# Antibody Fv design against a DUF3343 domain-containing protein

The target was a DUF3343 domain-containing protein from a Clostridiaceae bacterium.

Target sequence: MKTYLITFSQTSQAIRGEGLLLDRGLSVKVIPLPSQIGAGCGICFRIQASELEEAGHCLREAGIEDIGIYEKTPKGYKEIER

Starting Fv, numbered sequentially along each chain: VH: QVQLQESGPGLVKPSETLSLTCTVSGGSSSISRYEWGWIRQPPGKGLEWIGSILGKTQTDYNPSLKSRVTISVDTSKNQFSLKMNSMTAADTAVYYCARLLRSTPRLIILGEADPFEYWGQGTLVTVSS VL: QSALTQPPSVSGAPGQRVAISCTGSSAYFESSFIVHWYQQLPRTAPKLLIYGNNKRASGVPDRFSGSQSGTSASLVITGLQPEDEADYFCQSYDDDIEYTVFGTGTKVTVL

Predicted structure:
Amino acid sequence: MKTYLITFSQTSQAIRGEGLLLDRGLSVKVIPLPSQIGAGCGICFRIQASELEEAGHCLREAGIEDIGIYEKTPKGYKEIER
Amino acid sequence: QVQLQESGPGLVKPSETLSLTCTVSGGSSSISRYEWGWIRQPPGKGLEWIGSILGKTQTDYNPSLKSRVTISVDTSKNQFSLKMNSMTAADTAVYYCARLLRSTPRLIILGEADPFEYWGQGTLVTVSS
Amino acid sequence: QSALTQPPSVSGAPGQRVAISCTGSSAYFESSFIVHWYQQLPRTAPKLLIYGNNKRASGVPDRFSGSQSGTSASLVITGLQPEDEADYFCQSYDDDIEYTVFGTGTKVTVL
Repeated sequence: MKTYLITFSQTSQAIRGEGLLLDRGLSVKVIPLPSQIGAGCGICFRIQASELEEAGHCLREAGIEDIGIYEKTPKGYKEIER
Repeated sequence: QVQLQESGPGLVKPSETLSLTCTVSGGSSSISRYEWGWIRQPPGKGLEWIGSILGKTQTDYNPSLKSRVTISVDTSKNQFSLKMNSMTAADTAVYYCARLLRSTPRLIILGEADPFEYWGQGTLVTVSS
Repeated sequence: QSALTQPPSVSGAPGQRVAISCTGSSAYFESSFIVHWYQQLPRTAPKLLIYGNNKRASGVPDRFSGSQSGTSASLVITGLQPEDEADYFCQSYDDDIEYTVFGTGTKVTVL
């Protein structure tokens, strides 16, 4: 079961992003940014693999384009190319 | 104010499956917009988190129980459920359902494990032959 | 295994101060160690008391407070009252294994 994180460059983007995703019925859990991830604001969203593609499209369509996507791995986190 | 009530059998035989339901009532929003959990407490002992569900799809389970636990949501009945297979005497406990206090980007920040804000009264499940 | 250790019991006379520690087993949680606290009165369900280390839940008196430093958190009860006699549990998240853990529990006795 793969867990992904969506990261934001600014907190204002995370605030707006949560609202957009919830309006689409997408389940995201707001969590602190893991210390192993060196870029982004101090919060991120945890999301399941089945919803990741739709969430990414929703954010990009709304102009929130400066996001990171990370896969949780046993050794930490791996950034996923978009 | 949201209220939670556990229901299910109080007695389960060894090797059988426990099935519990938590009915959510009161002035809260849709069950799908919150995270819900199950916690148990053996008599006279501490609390053990069993698992949680956010919406219909995001489940997290205690790794020591994961192989035999399923949590699900029924939005039409405003309920969520616990199934636990292969019950043994060690599973005798009071079982609680609870709603988590949800983190938001504006109201930081409860860590990766949100707290359990509202609890049901608990139901004792005894595993005995 | 529980990753959160609490003293089994603490006691105090009415009006006194008691403190309950909650200690994580890994030092790497220092900057991200977030703890919630629950009160469980006899024969009742747990009740959320403190969340996010130091925020009081609705209806919780000011005599309850929480703090955190490193891999340790503390719940402090000042002005101890007889109705504070209960079990107290901490809760946190173990980032290595990604699941919620409760502390071992502390019985507070009012003398």

All structures and binding outcomes were computational predictions, not laboratory measurements.

## Mutant 1

The heavy-chain replacements were T57S, Q58F and I109L. In CDR-H2, T57 grazed target Q48 and E51, while Q58 touched target Q48 and hydrogen-bonded to the S27 backbone; I109 lacked steady contacts. The mutant scored far above the starting design and became the working design. S57 hydrogen-bonded to target Q48, and F58 lay against target S27, K29, R46, I47 and Q48. The ring plausibly covered these side chains' nonpolar stems better, although no replacement was tested alone.

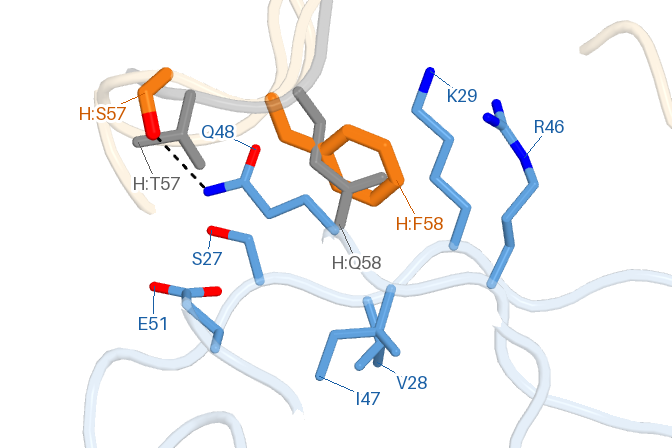
Heavy-chain Q58F and T57S near target K29, R46 and Q48, with old side chains gray, new ones orange and target residues blue. Each close-up shows one of several predicted models, with close polar atoms joined by dashes; only those that persist from model to model count as bonds in the text.

## Mutant 2

Heavy-chain E35Q, G55H and S103T were combined. E35, in CDR-H1, formed a salt bridge with target K29; G55 brushed target S27, and S103 brushed target E18 and V30. This mutant scored far below the working design. No reliable binding arrangement emerged, possibly because neutral glutamine could not balance the lysine's charge.

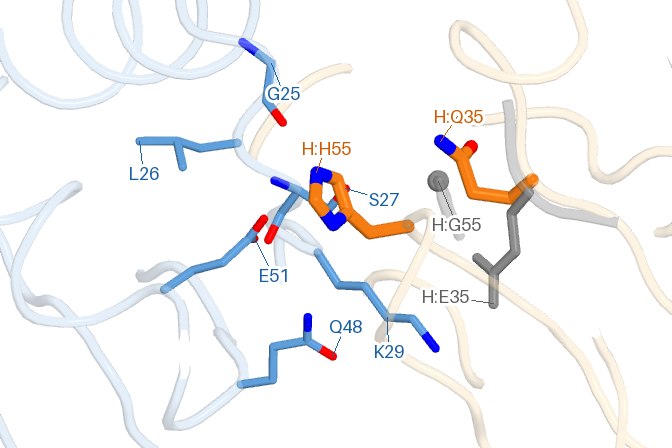
Heavy-chain G55H and E35Q near target S27 and K29, overlaid on the earlier pose.

## Mutant 3

Heavy-chain E35F replaced the same partner of target K29, alongside P105G and R106P in CDR-H3. P105 rested on target A14, I15, E18, V30 and I43, and R106 on target I15. The result was far below the working design. Placement was uncertain, but the lost charge, lost nonpolar surface and altered loop were all plausible causes.

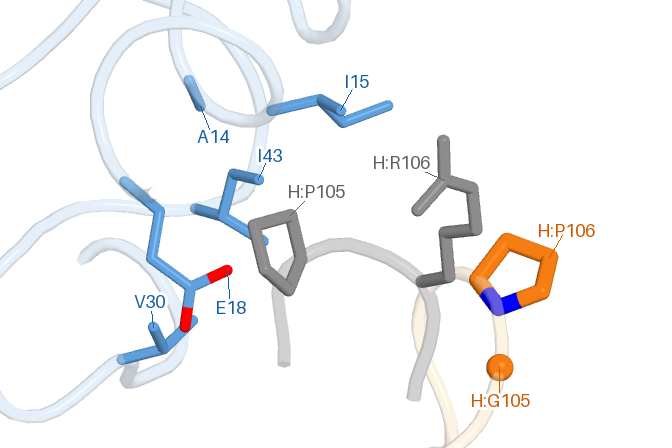
Heavy-chain P105G and R106P near target A14, I15 and E18, overlaid on the earlier pose.

## Mutant 4

Heavy-chain F58Q replaced the ring over target K29 and R46, while P105F changed the residue between the target's helix and strands. The pair scored far below the working design. The complex could not be modelled confidently; reduced packing at 58 or crowding at 105 may have contributed.

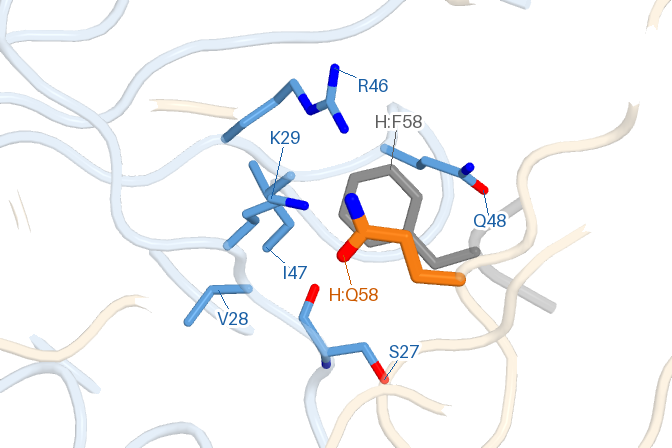
Heavy-chain F58Q near target K29, R46 and Q48.

## Mutant 5

Heavy-chain P105V, at that same helix-strand site, accompanied light-chain N54D and D96N, where neither original residue had steady contacts. Scoring above the working design, this mutant succeeded it. The pose shifted. V105 kept proline's contacts, reached target F45 and made a backbone hydrogen bond to target E18, probably through the amide hydrogen that proline lacks. Light-chain N96 formed a backbone hydrogen bond to target K72, light-chain E98 switched its salt bridge from target K72 to R46, and heavy-chain S103 bonded to the target V30 backbone. Individual contributions were unresolved.

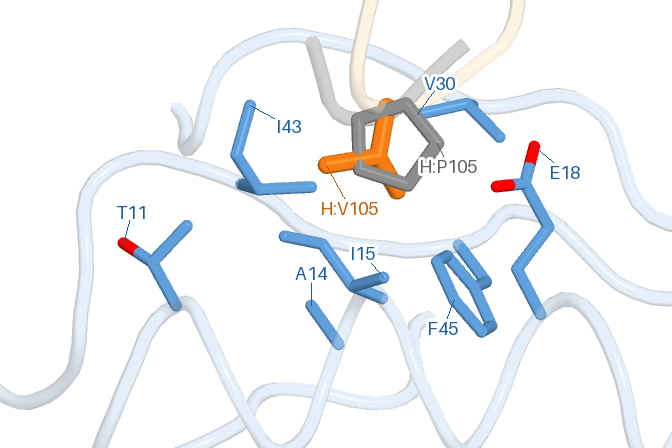
Heavy-chain P105V near target A14, I15, E18, I43 and F45.

## Mutant 6

Heavy-chain F58Q was paired with T104M. F58 now also reached target T3 and V28, whereas T104 only skimmed target E18 and V30. The mutant fell far below the working design. In a shifted pose, Q58 hydrogen-bonded to target S27 and R46, and M104 contacted target E18. These gains apparently did not offset the ring's packing and several lost CDR-H3 contacts.

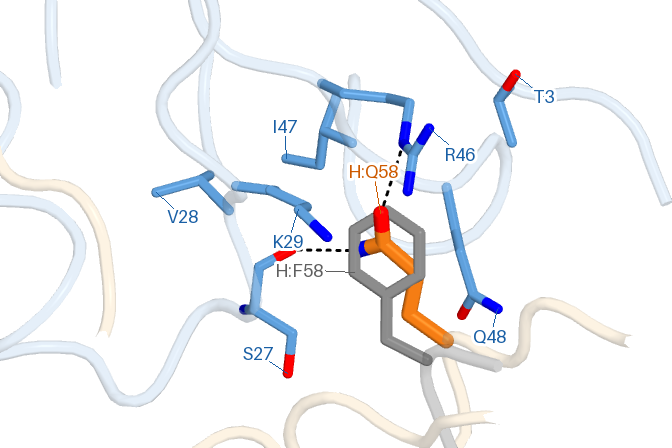
Heavy-chain F58Q near target T3, K29, R46 and Q48.

## Mutant 7

Heavy-chain L54Y, S57L and S103T altered residues that, respectively, lay against target S27 and K29, hydrogen-bonded to target Q48, and bonded to the target V30 backbone. Together they scored far below the working design. No dependable pose was obtained. Leucine cannot make serine's side-chain hydrogen bond, and the added bulk may have fitted poorly.

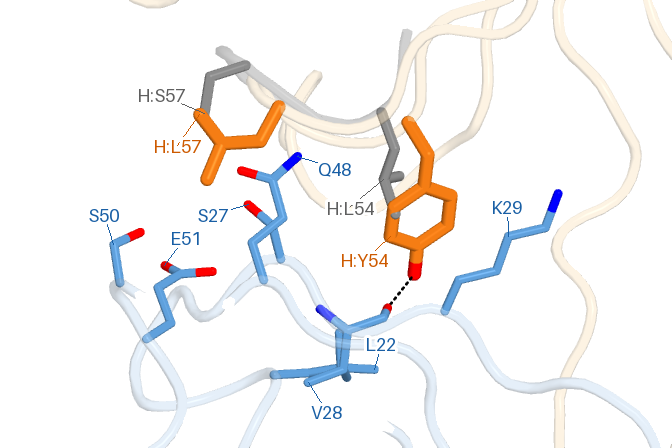
Heavy-chain L54Y and S57L near target S27, K29 and Q48.

## Mutant 8

Heavy-chain S52R and L54F both lay near target K29, which S52 grazed and L54 packed against. This combination scored below the working design. R52 brought positive charge close to target K29 and R46, suggesting repulsion, and F54 retained only target S27. Heavy-chain D60 lost its salt bridge to target K29, although heavy-chain D114 gained one.

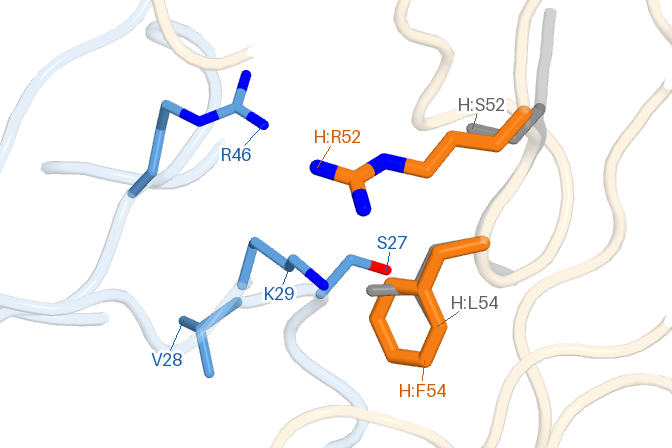
Heavy-chain L54F and S52R near target S27, K29 and R46.

## Mutant 9

Heavy-chain F58Q and light-chain N96D reverted the broadly packed ring and the residue bonded to target K72. The double reversion scored far below the working design. Q58 hydrogen-bonded to target S27 and R46, but D96 lost steady contact, and heavy-chain S57 and S103 lost their hydrogen bonds. Again, polar contacts seemed a poor substitute for the ring.

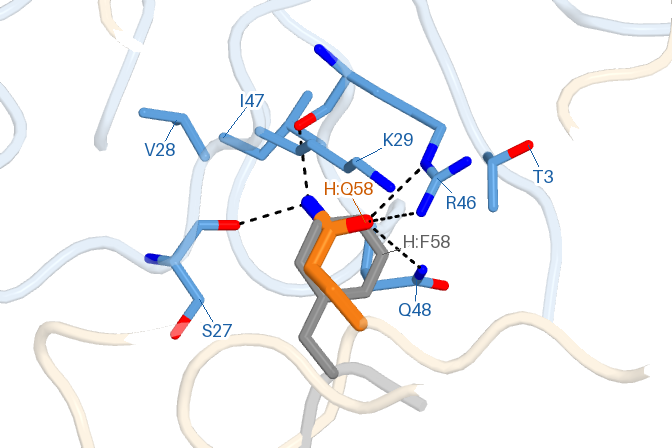
Heavy-chain F58Q near target S27, K29, R46 and Q48.

## Mutant 10

Heavy-chain L54N changed the leucine against target S27 and K29, and light-chain D95G changed a residue bordering target P32. The mutant came in far below the working design. N54 hydrogen-bonded to target S27 and G95 to target Y77, yet heavy-chain S57 and S103 lost their bonds. Leucine's nonpolar packing may have helped seat CDR-H2.

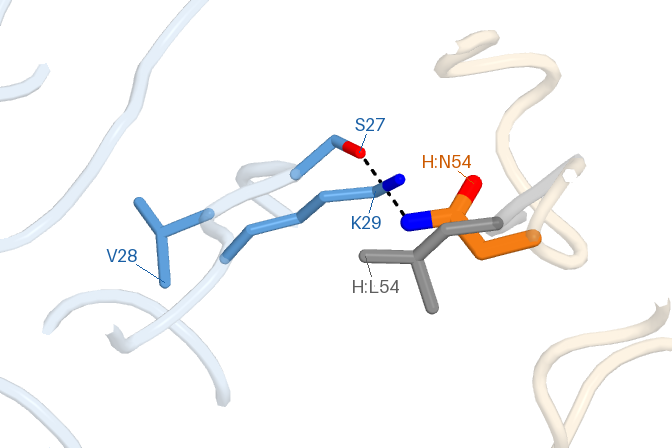
Heavy-chain L54N near target S27, V28 and K29.

## Mutant 11

Heavy-chain R102I and I108R were combined with light-chain S32V. I108 covered target strand residues V30, I31, P32 and I43; R102 skirted target L22 and V28, and S32 skirted target P32. This set scored far below the working design. R108 bonded to the target V30 backbone but left target I31 and P32, and the other two made no steady contact. A charge probably suited this hydrophobic patch poorly.

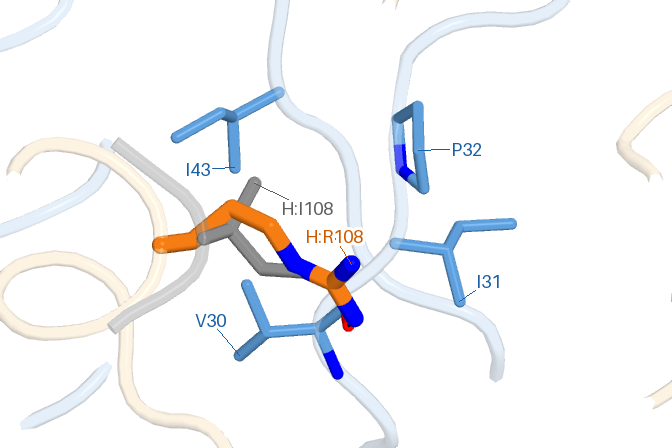
Heavy-chain I108R near target V30, I31, P32 and I43.

## Mutant 12

The replacements were heavy-chain S57R and D60E and light-chain N96V. S57 bonded to target Q48, D60 bridged target K29 and R46, and N96 bonded to target K72. The outcome was far below the working design. E60 preserved both salt bridges, but R57 and V96 hardly reached their partners, making the lost hydrogen bonds a likelier explanation.

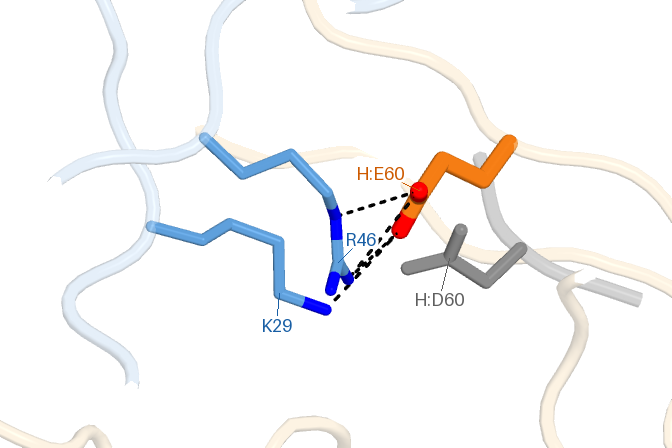
Heavy-chain D60E near target K29 and R46.

## Mutant 13

Heavy-chain L101P and L107R replaced CDR-H3 leucines without steady target contacts. The mutant scored above the working design and took its place. Neither new residue engaged the target, although heavy-chain R102 gained packing against target L22. Contacts explained little here; proline may have stiffened the loop.

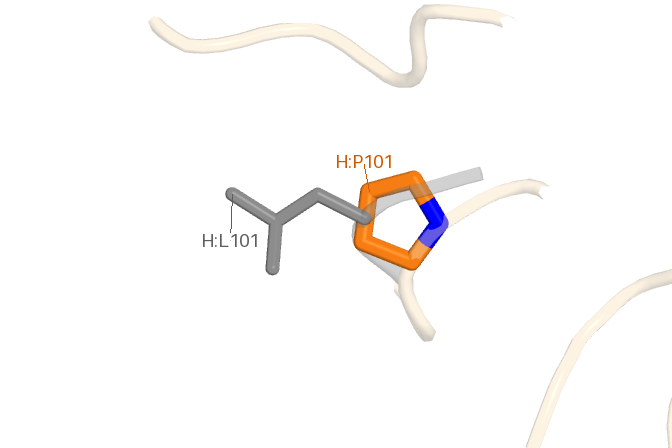
Heavy-chain L101P, with no target residue close enough to draw.

## Mutant 14

Heavy-chain T104L and I108F accompanied light-chain Y93F. T104 was marginally near target E18 and V30, I108 covered the hydrophobic strand patch, and Y93 hydrogen-bonded to target R46. The three scored far below the working design. L104 contacted target E18, F108 lost target I31, and F93, lacking a hydroxyl, lost its bond. Either loss may have mattered.

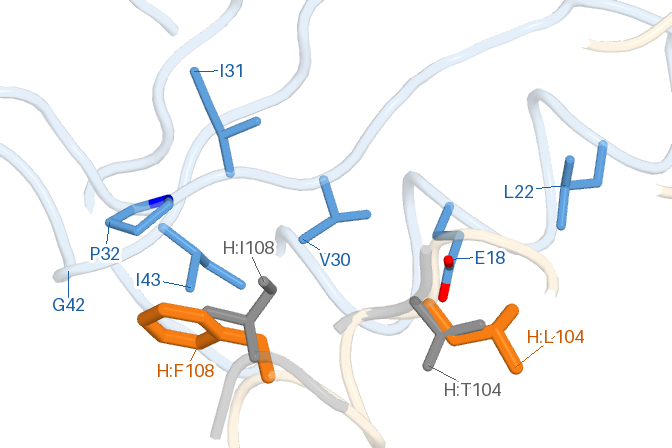
Heavy-chain I108F and T104L near target E18, V30, P32 and I43.

## Mutant 15

Heavy-chain R33K joined light-chain S31W and Y93R. R33 had no steady contact, S31 grazed target loop residues P34 and S35, and Y93 bonded to target R46. The mutant scored about level with the working design, which was retained. W31 packed against target S35, perhaps offsetting R93's positive charge near target K29 and the lost bond between light-chain N96 and target K72.

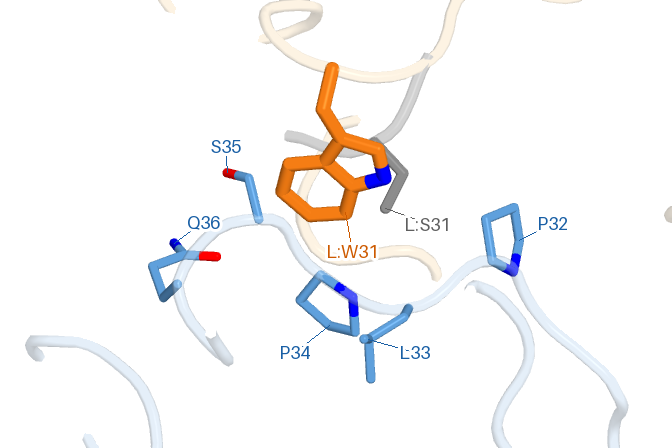
Light-chain S31W near target P34 and S35.

## Final design and target preferences

Mutant 13 was the best design overall, scoring far above the start with a confidently predicted interface. It carried heavy-chain T57S, Q58F, L101P, P105V, L107R and I109L, and light-chain N54D and D96N.

Final sequence: VH: QVQLQESGPGLVKPSETLSLTCTVSGGSSSISRYEWGWIRQPPGKGLEWIGSILGKSFTDYNPSLKSRVTISVDTSKNQFSLKMNSMTAADTAVYYCARLPRSTVRRILLGEADPFEYWGQGTLVTVSS VL: QSALTQPPSVSGAPGQRVAISCTGSSAYFESSFIVHWYQQLPRTAPKLLIYGNDKRASGVPDRFSGSQSGTSASLVITGLQPEDEADYFCQSYDDNIEYTVFGTGTKVTVL

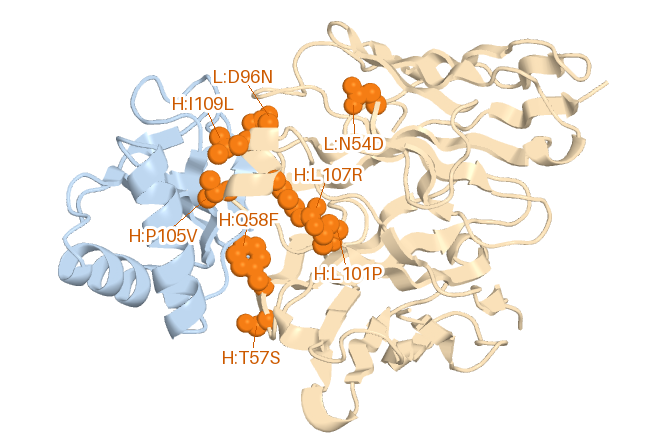
The final complex, with the target pale blue, the binder pale orange and side chains differing from the start as orange spheres.

Although replacements were always tested in groups, the predictions favored acidic partners for target K29 and R46, supplied by heavy-chain E35 and D60 and light-chain E98. Beside them, they favored an aromatic ring at heavy-chain 58, leucine at 54 and a small hydrogen-bonding residue at 57 facing target Q48. In CDR-H3, they favored valine at 105 between the target's helix and strands, isoleucine at 108 on the hydrophobic patch, and serine at 103 against the target V30 backbone. Light-chain N96 added a backbone bond to target K72.

The predictions argued against mutants that removed the charge at heavy-chain 35, put arginine at heavy-chain 52 or 108, enlarged heavy-chain 54 or 57, or traded the packing of heavy-chain L54 or F58 for hydrogen bonds.